The target is the putative toxin RelE1 from Euryarchaeota.

Target sequence: MGEVYRVIVDKNIVKKAKKHLKPAQRKKLAEFIDTLKTNPYPKPPYDLKPVKGEKTEKTNTYRFRIGDYRVFYTVYWNEKVIVVTDLKPRETAYKR

Starting antibody Fv, with its heavy chain (HC) and light chain (LC) each numbered sequentially: VH: QVQLQESGAEVMKPGASVKISCKATGYISEHGFIEWVKQRPGHGLEWIGEINLKRGITYYNEKFKGKATFTADTSSNTAYMQLSSLTSEDSAVYYCARWKSQRHYWGQGTTLTVSS VL: DIELTQSPATLSVTPGDSVSLSCRASQSVNILLHWYQQKSHESPRLLIKYASIRESGIPSRFSGSGSGTDFTLSINSVETEDFGMYFCQQRMKDIRTFGGGTKLEIK

Here is the predicted structure of the unmutated complex.
Amino acid sequence: MGEVYRVIVDKNIVKKAKKHLKPAQRKKLAEFIDTLKTNPYPKPPYDLKPVKGEKTEKTNTYRFRIGDYRVFYTVYWNEKVIVVTDLKPRETAYKR
Amino acid sequence: QVQLQESGAEVMKPGASVKISCKATGYISEHGFIEWVKQRPGHGLEWIGEINLKRGITYYNEKFKGKATFTADTSSNTAYMQLSSLTSEDSAVYYCARWKSQRHYWGQGTTLTVSS
Amino acid sequence: DIELTQSPATLSVTPGDSVSLSCRASQSVNILLHWYQQKSHESPRLLIKYASIRESGIPSRFSGSGSGTDFTLSINSVETEDFGMYFCQQRMKDIRTFGGGTKLEIK
Repeated sequence: MGEVYRVIVDKNIVKKAKKHLKPAQRKKLAEFIDTLKTNPYPKPPYDLKPVKGEKTEKTNTYRFRIGDYRVFYTVYWNEKVIVVTDLKPRETAYKR
Repeated sequence: QVQLQESGAEVMKPGASVKISCKATGYISEHGFIEWVKQRPGHGLEWIGEINLKRGITYYNEKFKGKATFTADTSSNTAYMQLSSLTSEDSAVYYCARWKSQRHYWGQGTTLTVSS
Repeated sequence: DIELTQSPATLSVTPGDSVSLSCRASQSVNILLHWYQQKSHESPRLLIKYASIRESGIPSRFSGSGSGTDFTLSINSVETEDFGMYFCQQRMKDIRTFGGGTKLEIK
């Protein structure tokens, strides 16, 4: 798509990124967010997957891996908006 | 300029049906929906539902299932809402609306009066 | 369906006053909460989008804040043209919903 998206990052995510991500990881996240403005599902080298069961006719939800964390975002196709909604550790349930 | 143009005011009798139109101007993407909103005098706004103009996919607020039916004519970029089995509760202004490129465009409203 | 509760139902003010309008959601809508102004005999118009972003052409005396469930529309130094109805809408869920509205009227 040649369309431009507004990317909105919840300020709680900014706080989590400052607390949990290394400076290089924060740079990678910022670069990724900038890429989303013109490409809601960028190809490699970004480690991206759809979140199973979160797709609707109006939205897609994806996760992007960065280090030991995953960043979640939802694309609102009609609104031309992407909301970065969470920053979570990798699936800790498997490691318990 | 005008993004959405609705059909004119209607005066109807109880039990009848009416069809209100909403013509959109400009490009409509594969994700383009026309929404319908009801406002009775002295009441707030009620979201009725929406239709995807190109694909015909519909979403209805449960309250309006059985009352409202959406259709679309892609060649003319026109959405329609039919209201059936009219009662005085259906007297209202009906807006169509469209979220496009992070803006929310509204039609001018169609006034429906249902009276004996 | 996500319920939006607006308060107060009516605000009676004198031009020049500053006011805040509340919108509370029954579950999180993140920042997908929008504010609309509706004057008598007019269609609603978008005022604030994504909780805090002013729509083009909206005076700077209007501002929005909040995320999740609690949202505020603020009007600094109300002008006579600002009297009318104010609605919030969530667009996070596929079934959109409006709040019940707040009437801003002259005291």

All structures and binding effects here are computed, and none has been measured.

## HC Y59R

HC Y59, in CDR-H2, rests against target K58. What happens when it becomes arginine?

Binding is predicted to weaken greatly, and the starting design remains the baseline. The variant cannot be placed reliably on the target, so its contacts are unknown. The tyrosine's fit against the lysine may be hard to replace, and a positive charge is an unpromising neighbor for K58.

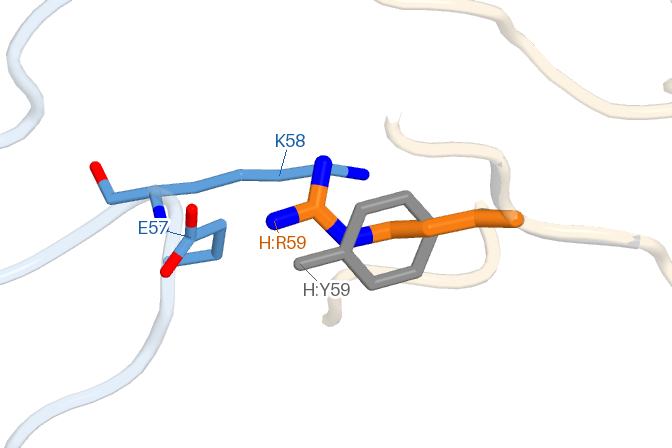
HC Y59R laid onto the earlier design's pose near target E57 and K58, with the old side chain gray, the new one orange and target residues blue. The close-ups each come from a single predicted structure, whose polar contacts are dashed; the text counts only contacts that most of the models share.

## HC S101N

HC S101, in CDR-H3, only grazes target N78, E79 and K80. How does asparagine compare?

The prediction is essentially unchanged, and the mutation is not kept. N101 makes no lasting contact with the target. Exchanging small polar residues at the edge of the interface seems to matter little in this design.

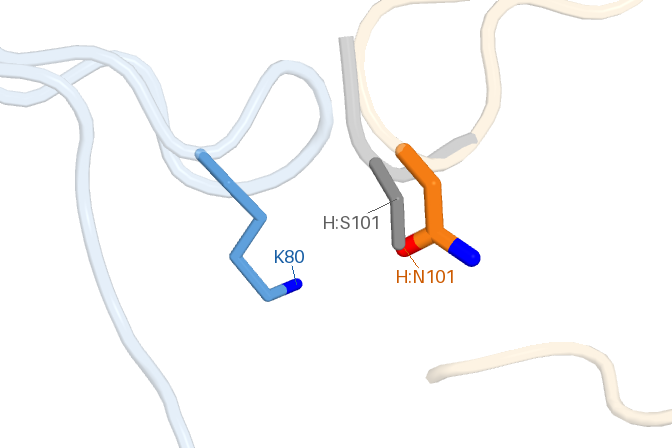
HC S101N with target K80.

## HC H31S and W99H, LC M92W and R96F

HC H31 lies against target W77 and N78, while HC W99 has a backbone hydrogen bond with N78 and touches E79. LC M92 brushes target Y76, and LC R96 forms a salt bridge with E79 while sitting near the like-charged K58. What comes of replacing all four?

The variant comes out behind in the prediction and is dropped. It has no dependable pose. Smaller side chains at HC 31 and 99 and the missing charge at LC 96 could loosen the hold on the target's W77–E79 loop, but no single mutation can be blamed.

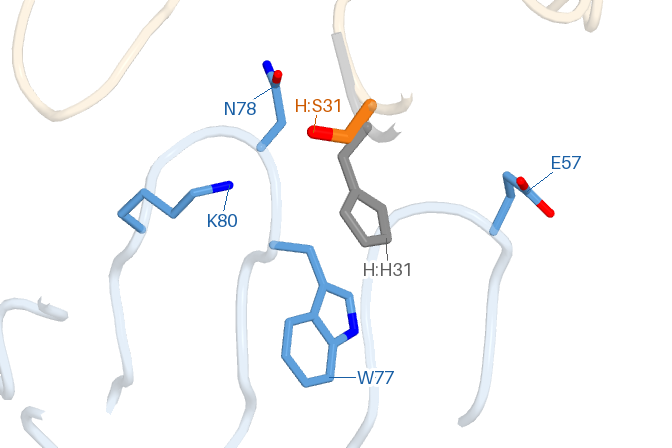
HC H31S with target E57, W77, N78 and K80.

## LC M92I

LC M92, in CDR-L3, makes only faint contact with target Y76. What does isoleucine do here?

The mutation is computed to be probably unfavorable, so methionine stays. The variant's placement is uncertain, and so faint an original contact does not explain the result. A side chain that branches next to the backbone might suit this loop less well.

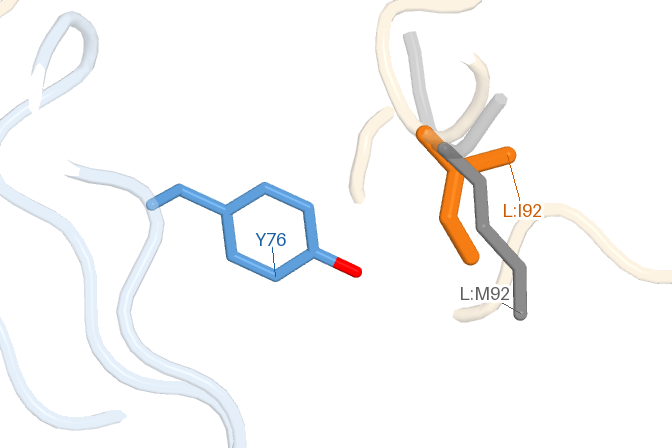
LC M92I with target Y76.

## HC Q102R

HC Q102, in CDR-H3, hydrogen-bonds to target R6 and the backbone of K80, and presses against R6 and V81. How does arginine fare in its place?

It comes out about level in the prediction and is not adopted. R102 gives up those contacts and hydrogen-bonds to the backbone of target V4. LC Y50 gains a hydrogen bond to the backbone of target E79 but leaves I8, HC H31 leaves N78, and LC K49 is no longer close to the like-charged R6. The gains and losses plausibly cancel.

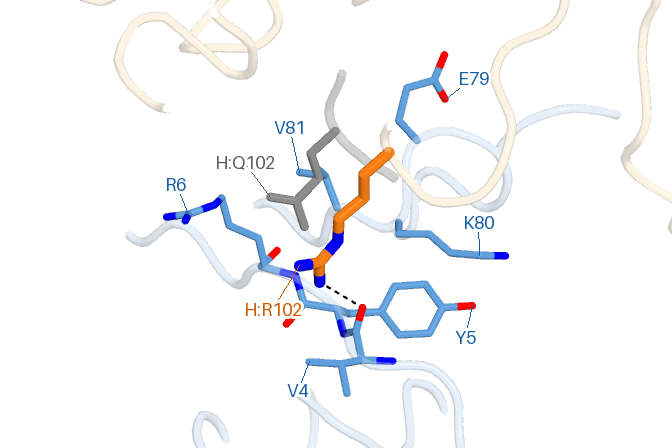
HC Q102R with target V4, Y5, R6, E79, K80 and V81.

## LC I53V

LC I53, in CDR-L2, leans on target R6. What is the effect of shortening it to valine?

Predicted binding hardly moves, and the baseline stands. V53 only just reaches R6, which suggests that this contact contributes little in the starting design.

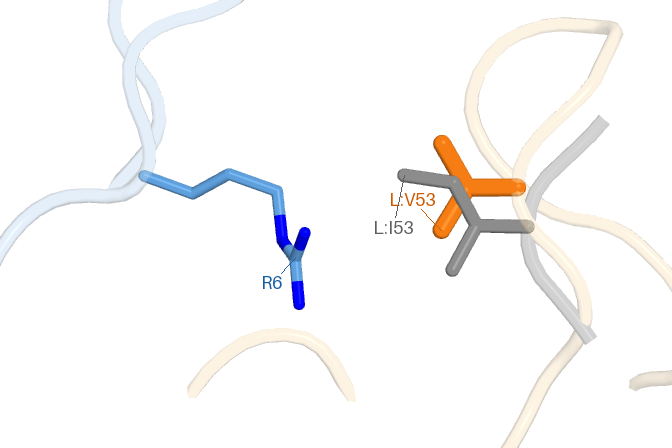
LC I53V with target R6.

## HC G32S, F33L, K100H and H104Q

In CDR-H1, HC G32 skims target N78 and HC F33 sits against K58. In CDR-H3, HC K100 and H104 have no consistent contact with the target. What do the four mutations do together?

They are predicted to strengthen binding greatly, and all four enter the new baseline. L33 touches both target K58 and N78, S32 and H100 lightly brush N78, and Q104 stays clear of the target. LC I53 also gains contact with target I8.

Leucine may fit between the two target loops better than a flat ring does, and removing K100 may help beside a lysine-rich surface. Neither idea is tested alone, so the credit belongs to the set.

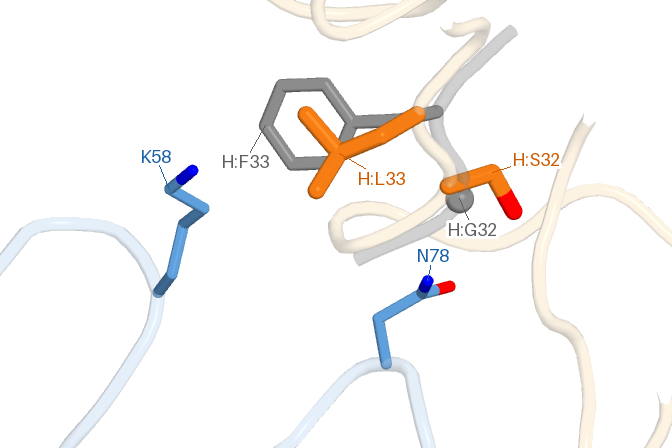
HC F33L and G32S with target K58 and N78.

## HC R55F

HC R55, in CDR-H2, forms a salt bridge with target E57. What follows from putting phenylalanine there?

This mutation is predicted to weaken binding and is set aside. F55 scarcely reaches E57. The contact of HC Y59 with target K58 and the salt bridge from LC R96 to E79 also disappear. New contacts from HC W99 to N78, LC Y50 to E79 and LC I53 to R6 do not compensate. The likely reason is that an uncharged ring cannot pair with glutamate as arginine does.

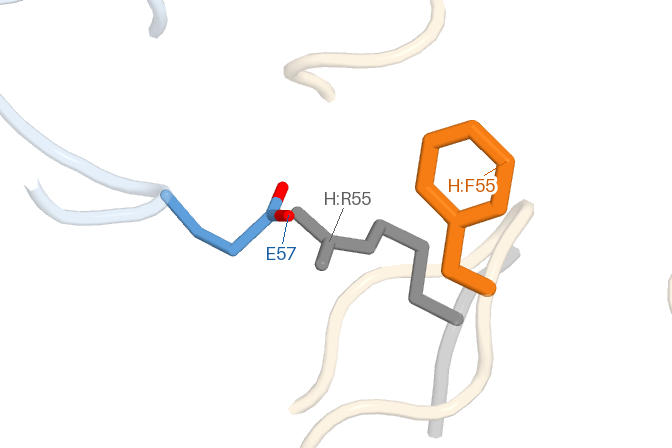
HC R55F with target E57.

## HC S32K, L33Y and S101K, LC D94S

HC S32 grazes target N78, HC L33 contacts K58 and N78, and HC S101 brushes N78 through K80. LC D94 touches target T56 and holds K58 through packing, a backbone hydrogen bond and a salt bridge. How does the variant with all four mutations compare?

It falls far behind in the prediction, and the baseline is retained. No trustworthy pose emerges. Adding two lysines and removing an aspartate makes the binder more positive near target K58 and K80, and the larger CDR-H1 residues may crowd N78. These possible causes cannot be separated.

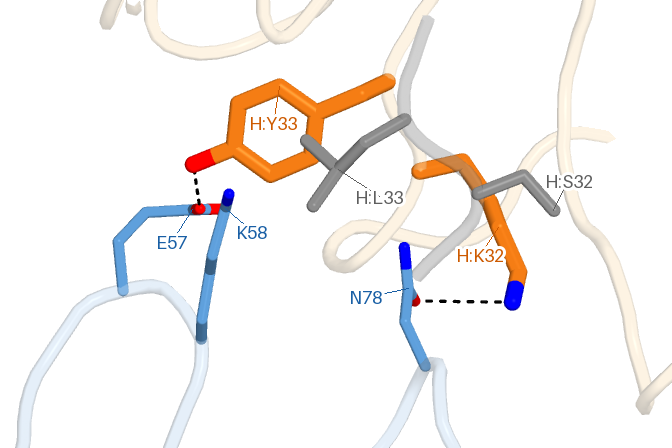
HC L33Y and S32K with target E57, K58 and N78.

## HC R55H and Y59W, LC I53K and D94W

HC R55 pairs with target E57, HC Y59 lies along E57 and K58, LC I53 touches I8, and LC D94 pairs with K58. What results from changing them together?

The set is computed to be strongly unfavorable and is discarded. Its binding geometry is unresolved. It removes charged partners of both target E57 and K58, puts bulky tryptophans beside that loop, and brings a lysine toward the nonpolar I8. Any of these could contribute.

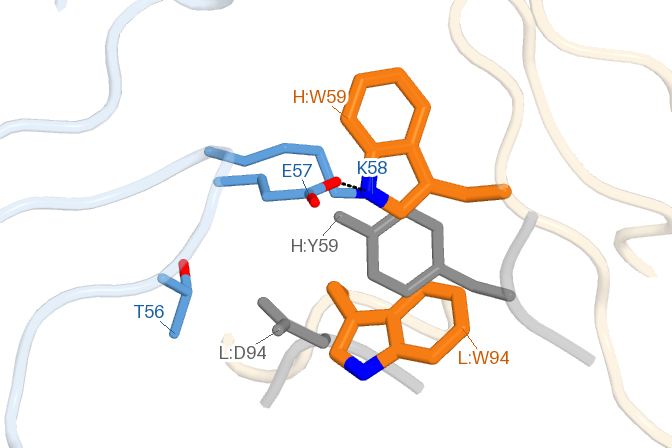
HC Y59W and LC D94W with target T56, E57 and K58.

## HC S32I

HC S32 has only a glancing contact with target N78. What happens with isoleucine in this position?

Predicted binding weakens sharply, so serine stays. I32 has no stable contact with the target, and losing so light a touch hardly explains the size of the effect. A larger side chain may distort CDR-H1, where the neighboring H31 and L33 both meet the target.

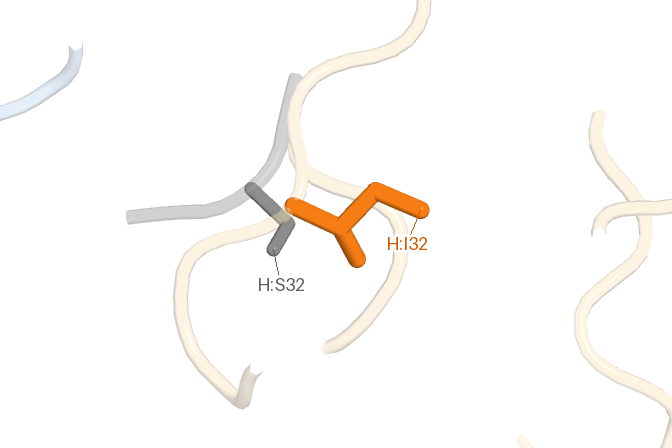
HC S32I, with the old binder laid onto the new pose and no target residue near enough to draw.

## HC Y59S, LC Y50P, I53V and R96P

HC Y59 contacts target E57 and K58. LC Y50 covers target I8 and V81, LC I53 also touches I8, and LC R96 pairs with E79 near K58. Where does this combination land?

The prediction puts it far behind, and none of it is kept. The complex cannot be modelled with confidence. Two aromatic rings and a charge are removed, and the prolines may reshape CDR-L2 and CDR-L3. I53V made little difference alone, although that was in the starting design.

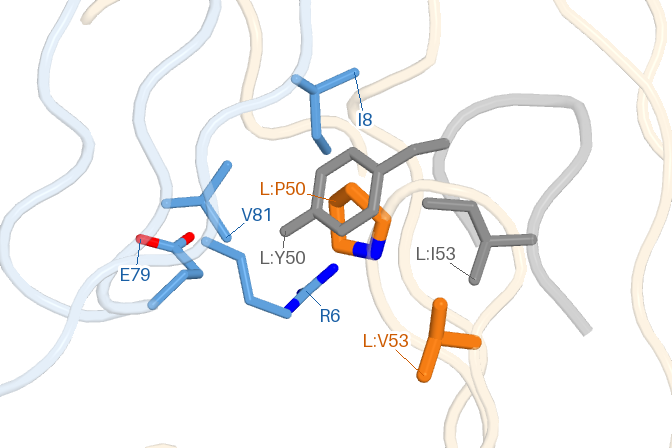
LC Y50P and I53V with target R6, I8, E79 and V81.

## HC S32W

HC S32 just reaches target N78. How does tryptophan behave here?

It is computed to be highly unfavorable, and serine is retained. W32 finds no regular partner on the target. Meanwhile HC H31 loses target W77, HC Y59 loses K58, and LC I53 loses I8. Together with S32I, this suggests that the position needs a small residue to keep the surrounding loops seated.

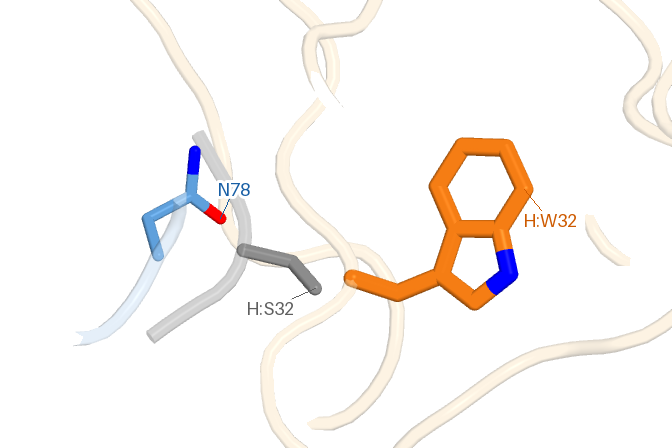
HC S32W with target N78.

## HC S101N in the current baseline

HC S101 still brushes target N78, E79 and K80, but the baseline now carries HC G32S, F33L, K100H and H104Q. What does asparagine do in this setting?

Here it comes out ahead in the prediction and joins the baseline. N101 again has no persistent target contact. LC I53 gains target R6, while LC D94 loses its packing against K58 and LC R96 loses its salt bridge with E79.

These contacts do not explain the gain. Asparagine may favor a useful CDR-H3 shape beside H100. A mutation with no predicted effect in one background can matter in another.

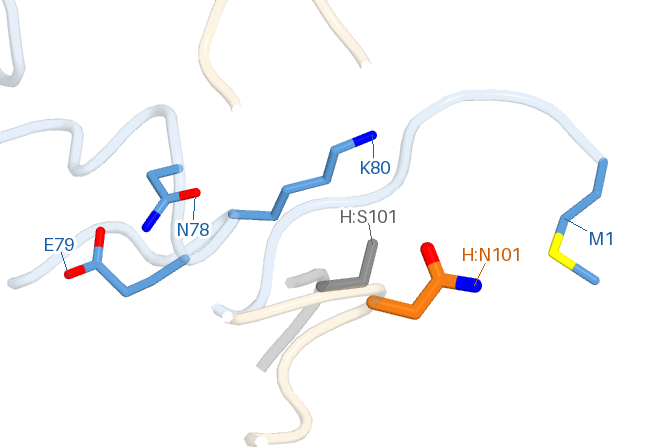
HC S101N with target M1, N78, E79 and K80.

## HC N101M

HC N101 has no sustained contact with the target. What changes with methionine?

Binding is predicted to weaken, and asparagine remains. M101 makes only fleeting contact with target V4, E79 and K80, while LC Y50 loses V83. A long nonpolar side chain probably gains little beside these charged residues and may disturb the fit nearby.

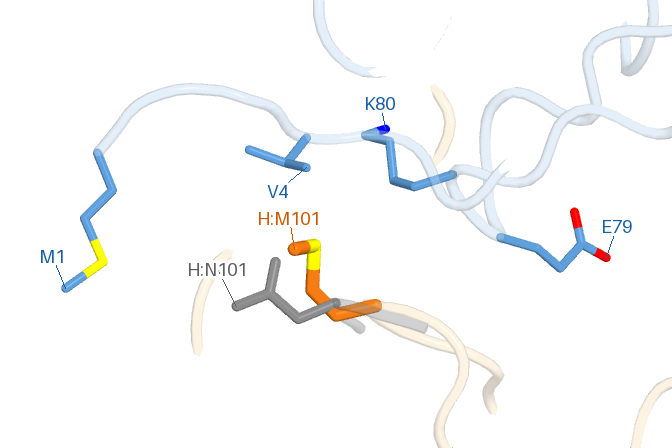
HC N101M with target M1, V4, E79 and K80.

## LC Y50L

LC Y50, in CDR-L2, spreads across target I8, V81 and V83. How does leucine compare on this nonpolar patch?

The variant comes out far behind in the prediction and is not carried forward. The pose shifts, leaving L50 against target E79 and V81. HC L33 loses its packing on K58 and N78, along with its backbone hydrogen bond to N78. HC Y59 picks up target T56 and LC M92 gains a backbone hydrogen bond with Y76, without offsetting the loss.

Being nonpolar appears insufficient here. Tyrosine's broad ring probably spans the patch and helps set the orientation of the whole Fv.

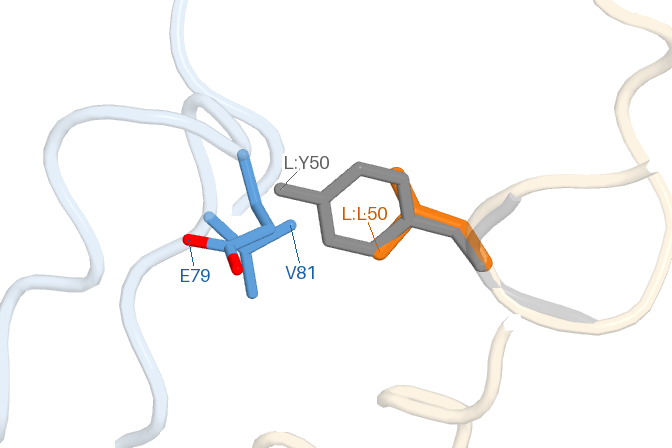
LC Y50L, with the old binder laid onto the new pose, beside target E79 and V81.

## HC S32D, L33W and I57T, LC I53D

HC S32 grazes target N78, and HC L33 contacts K58 and N78, with a backbone hydrogen bond to the latter. HC I57 rests on target E57, and LC I53 on R6 and I8. What is the combined effect of these mutations?

The combination is computed to be unfavorable, leaving the baseline unchanged. D32 still grazes N78, T57 keeps E57, and W33 touches E57, K58 and N78. D53 forms a salt bridge with R6 but leaves I8. HC H31 and W99 gain backbone hydrogen bonds with N78, and LC Y50 gains R6.

However, the backbone bond from HC 33 is gone, LC I31 and Y50 both lose target V83, and LC D94 loses its salt bridge with K58. These losses may outweigh the new polar contacts, though no mutation is isolated.

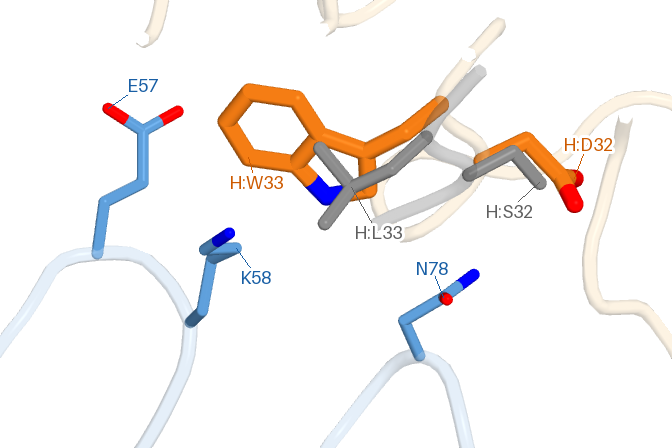
HC L33W and S32D with target E57, K58 and N78.

## What the predictions favor

The best design carries HC G32S, F33L, K100H, S101N and H104Q, with the LC unchanged. It is predicted to bind much more strongly than the start, and its modelled interface is moderately confident.

Its sequence is: VH: QVQLQESGAEVMKPGASVKISCKATGYISEHSLIEWVKQRPGHGLEWIGEINLKRGITYYNEKFKGKATFTADTSSNTAYMQLSSLTSEDSAVYYCARWHNQRQYWGQGTTLTVSS VL: DIELTQSPATLSVTPGDSVSLSCRASQSVNILLHWYQQKSHESPRLLIKYASIRESGIPSRFSGSGSGTDFTLSINSVETEDFGMYFCQQRMKDIRTFGGGTKLEIK

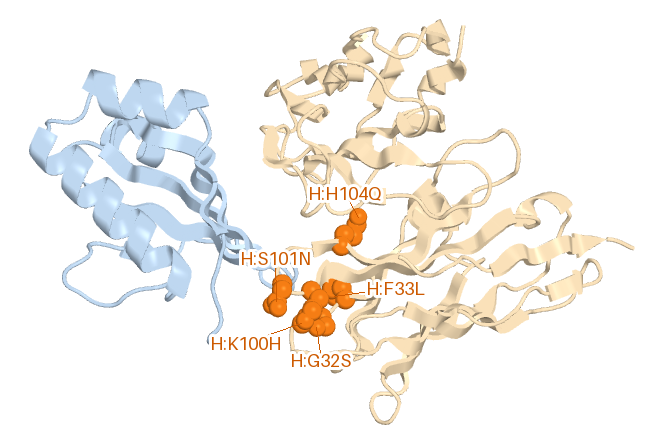
The whole final complex, with the target pale blue, the binder pale orange and side chains that differ from the start as orange spheres.

On the target's I8, V81 and V83 patch, the predictions favor broad nonpolar cover, centered on tyrosine at LC 50 and flanked by LC I31 and I53. At the target's E57–K58 loop they favor complementary charges: HC R55 for E57, and HC E50 and LC D94 for K58, with HC I57 packed against E57.

Along target Y76–E79, the interface rests on LC L32, HC H31, L33 and W99, and a salt bridge from LC R91 to E79. HC 102 supplies hydrogen bonds to the target backbone, with glutamine and arginine about equal in the starting design. Near this stretch, small polar residues are favored: serine at HC 32 and, in the improved background, asparagine at HC 101.

The predictions argue against bulk at HC 32, methionine at HC 101, arginine in place of HC Y59, and giving up either the charge of HC R55 or the ring of LC Y50.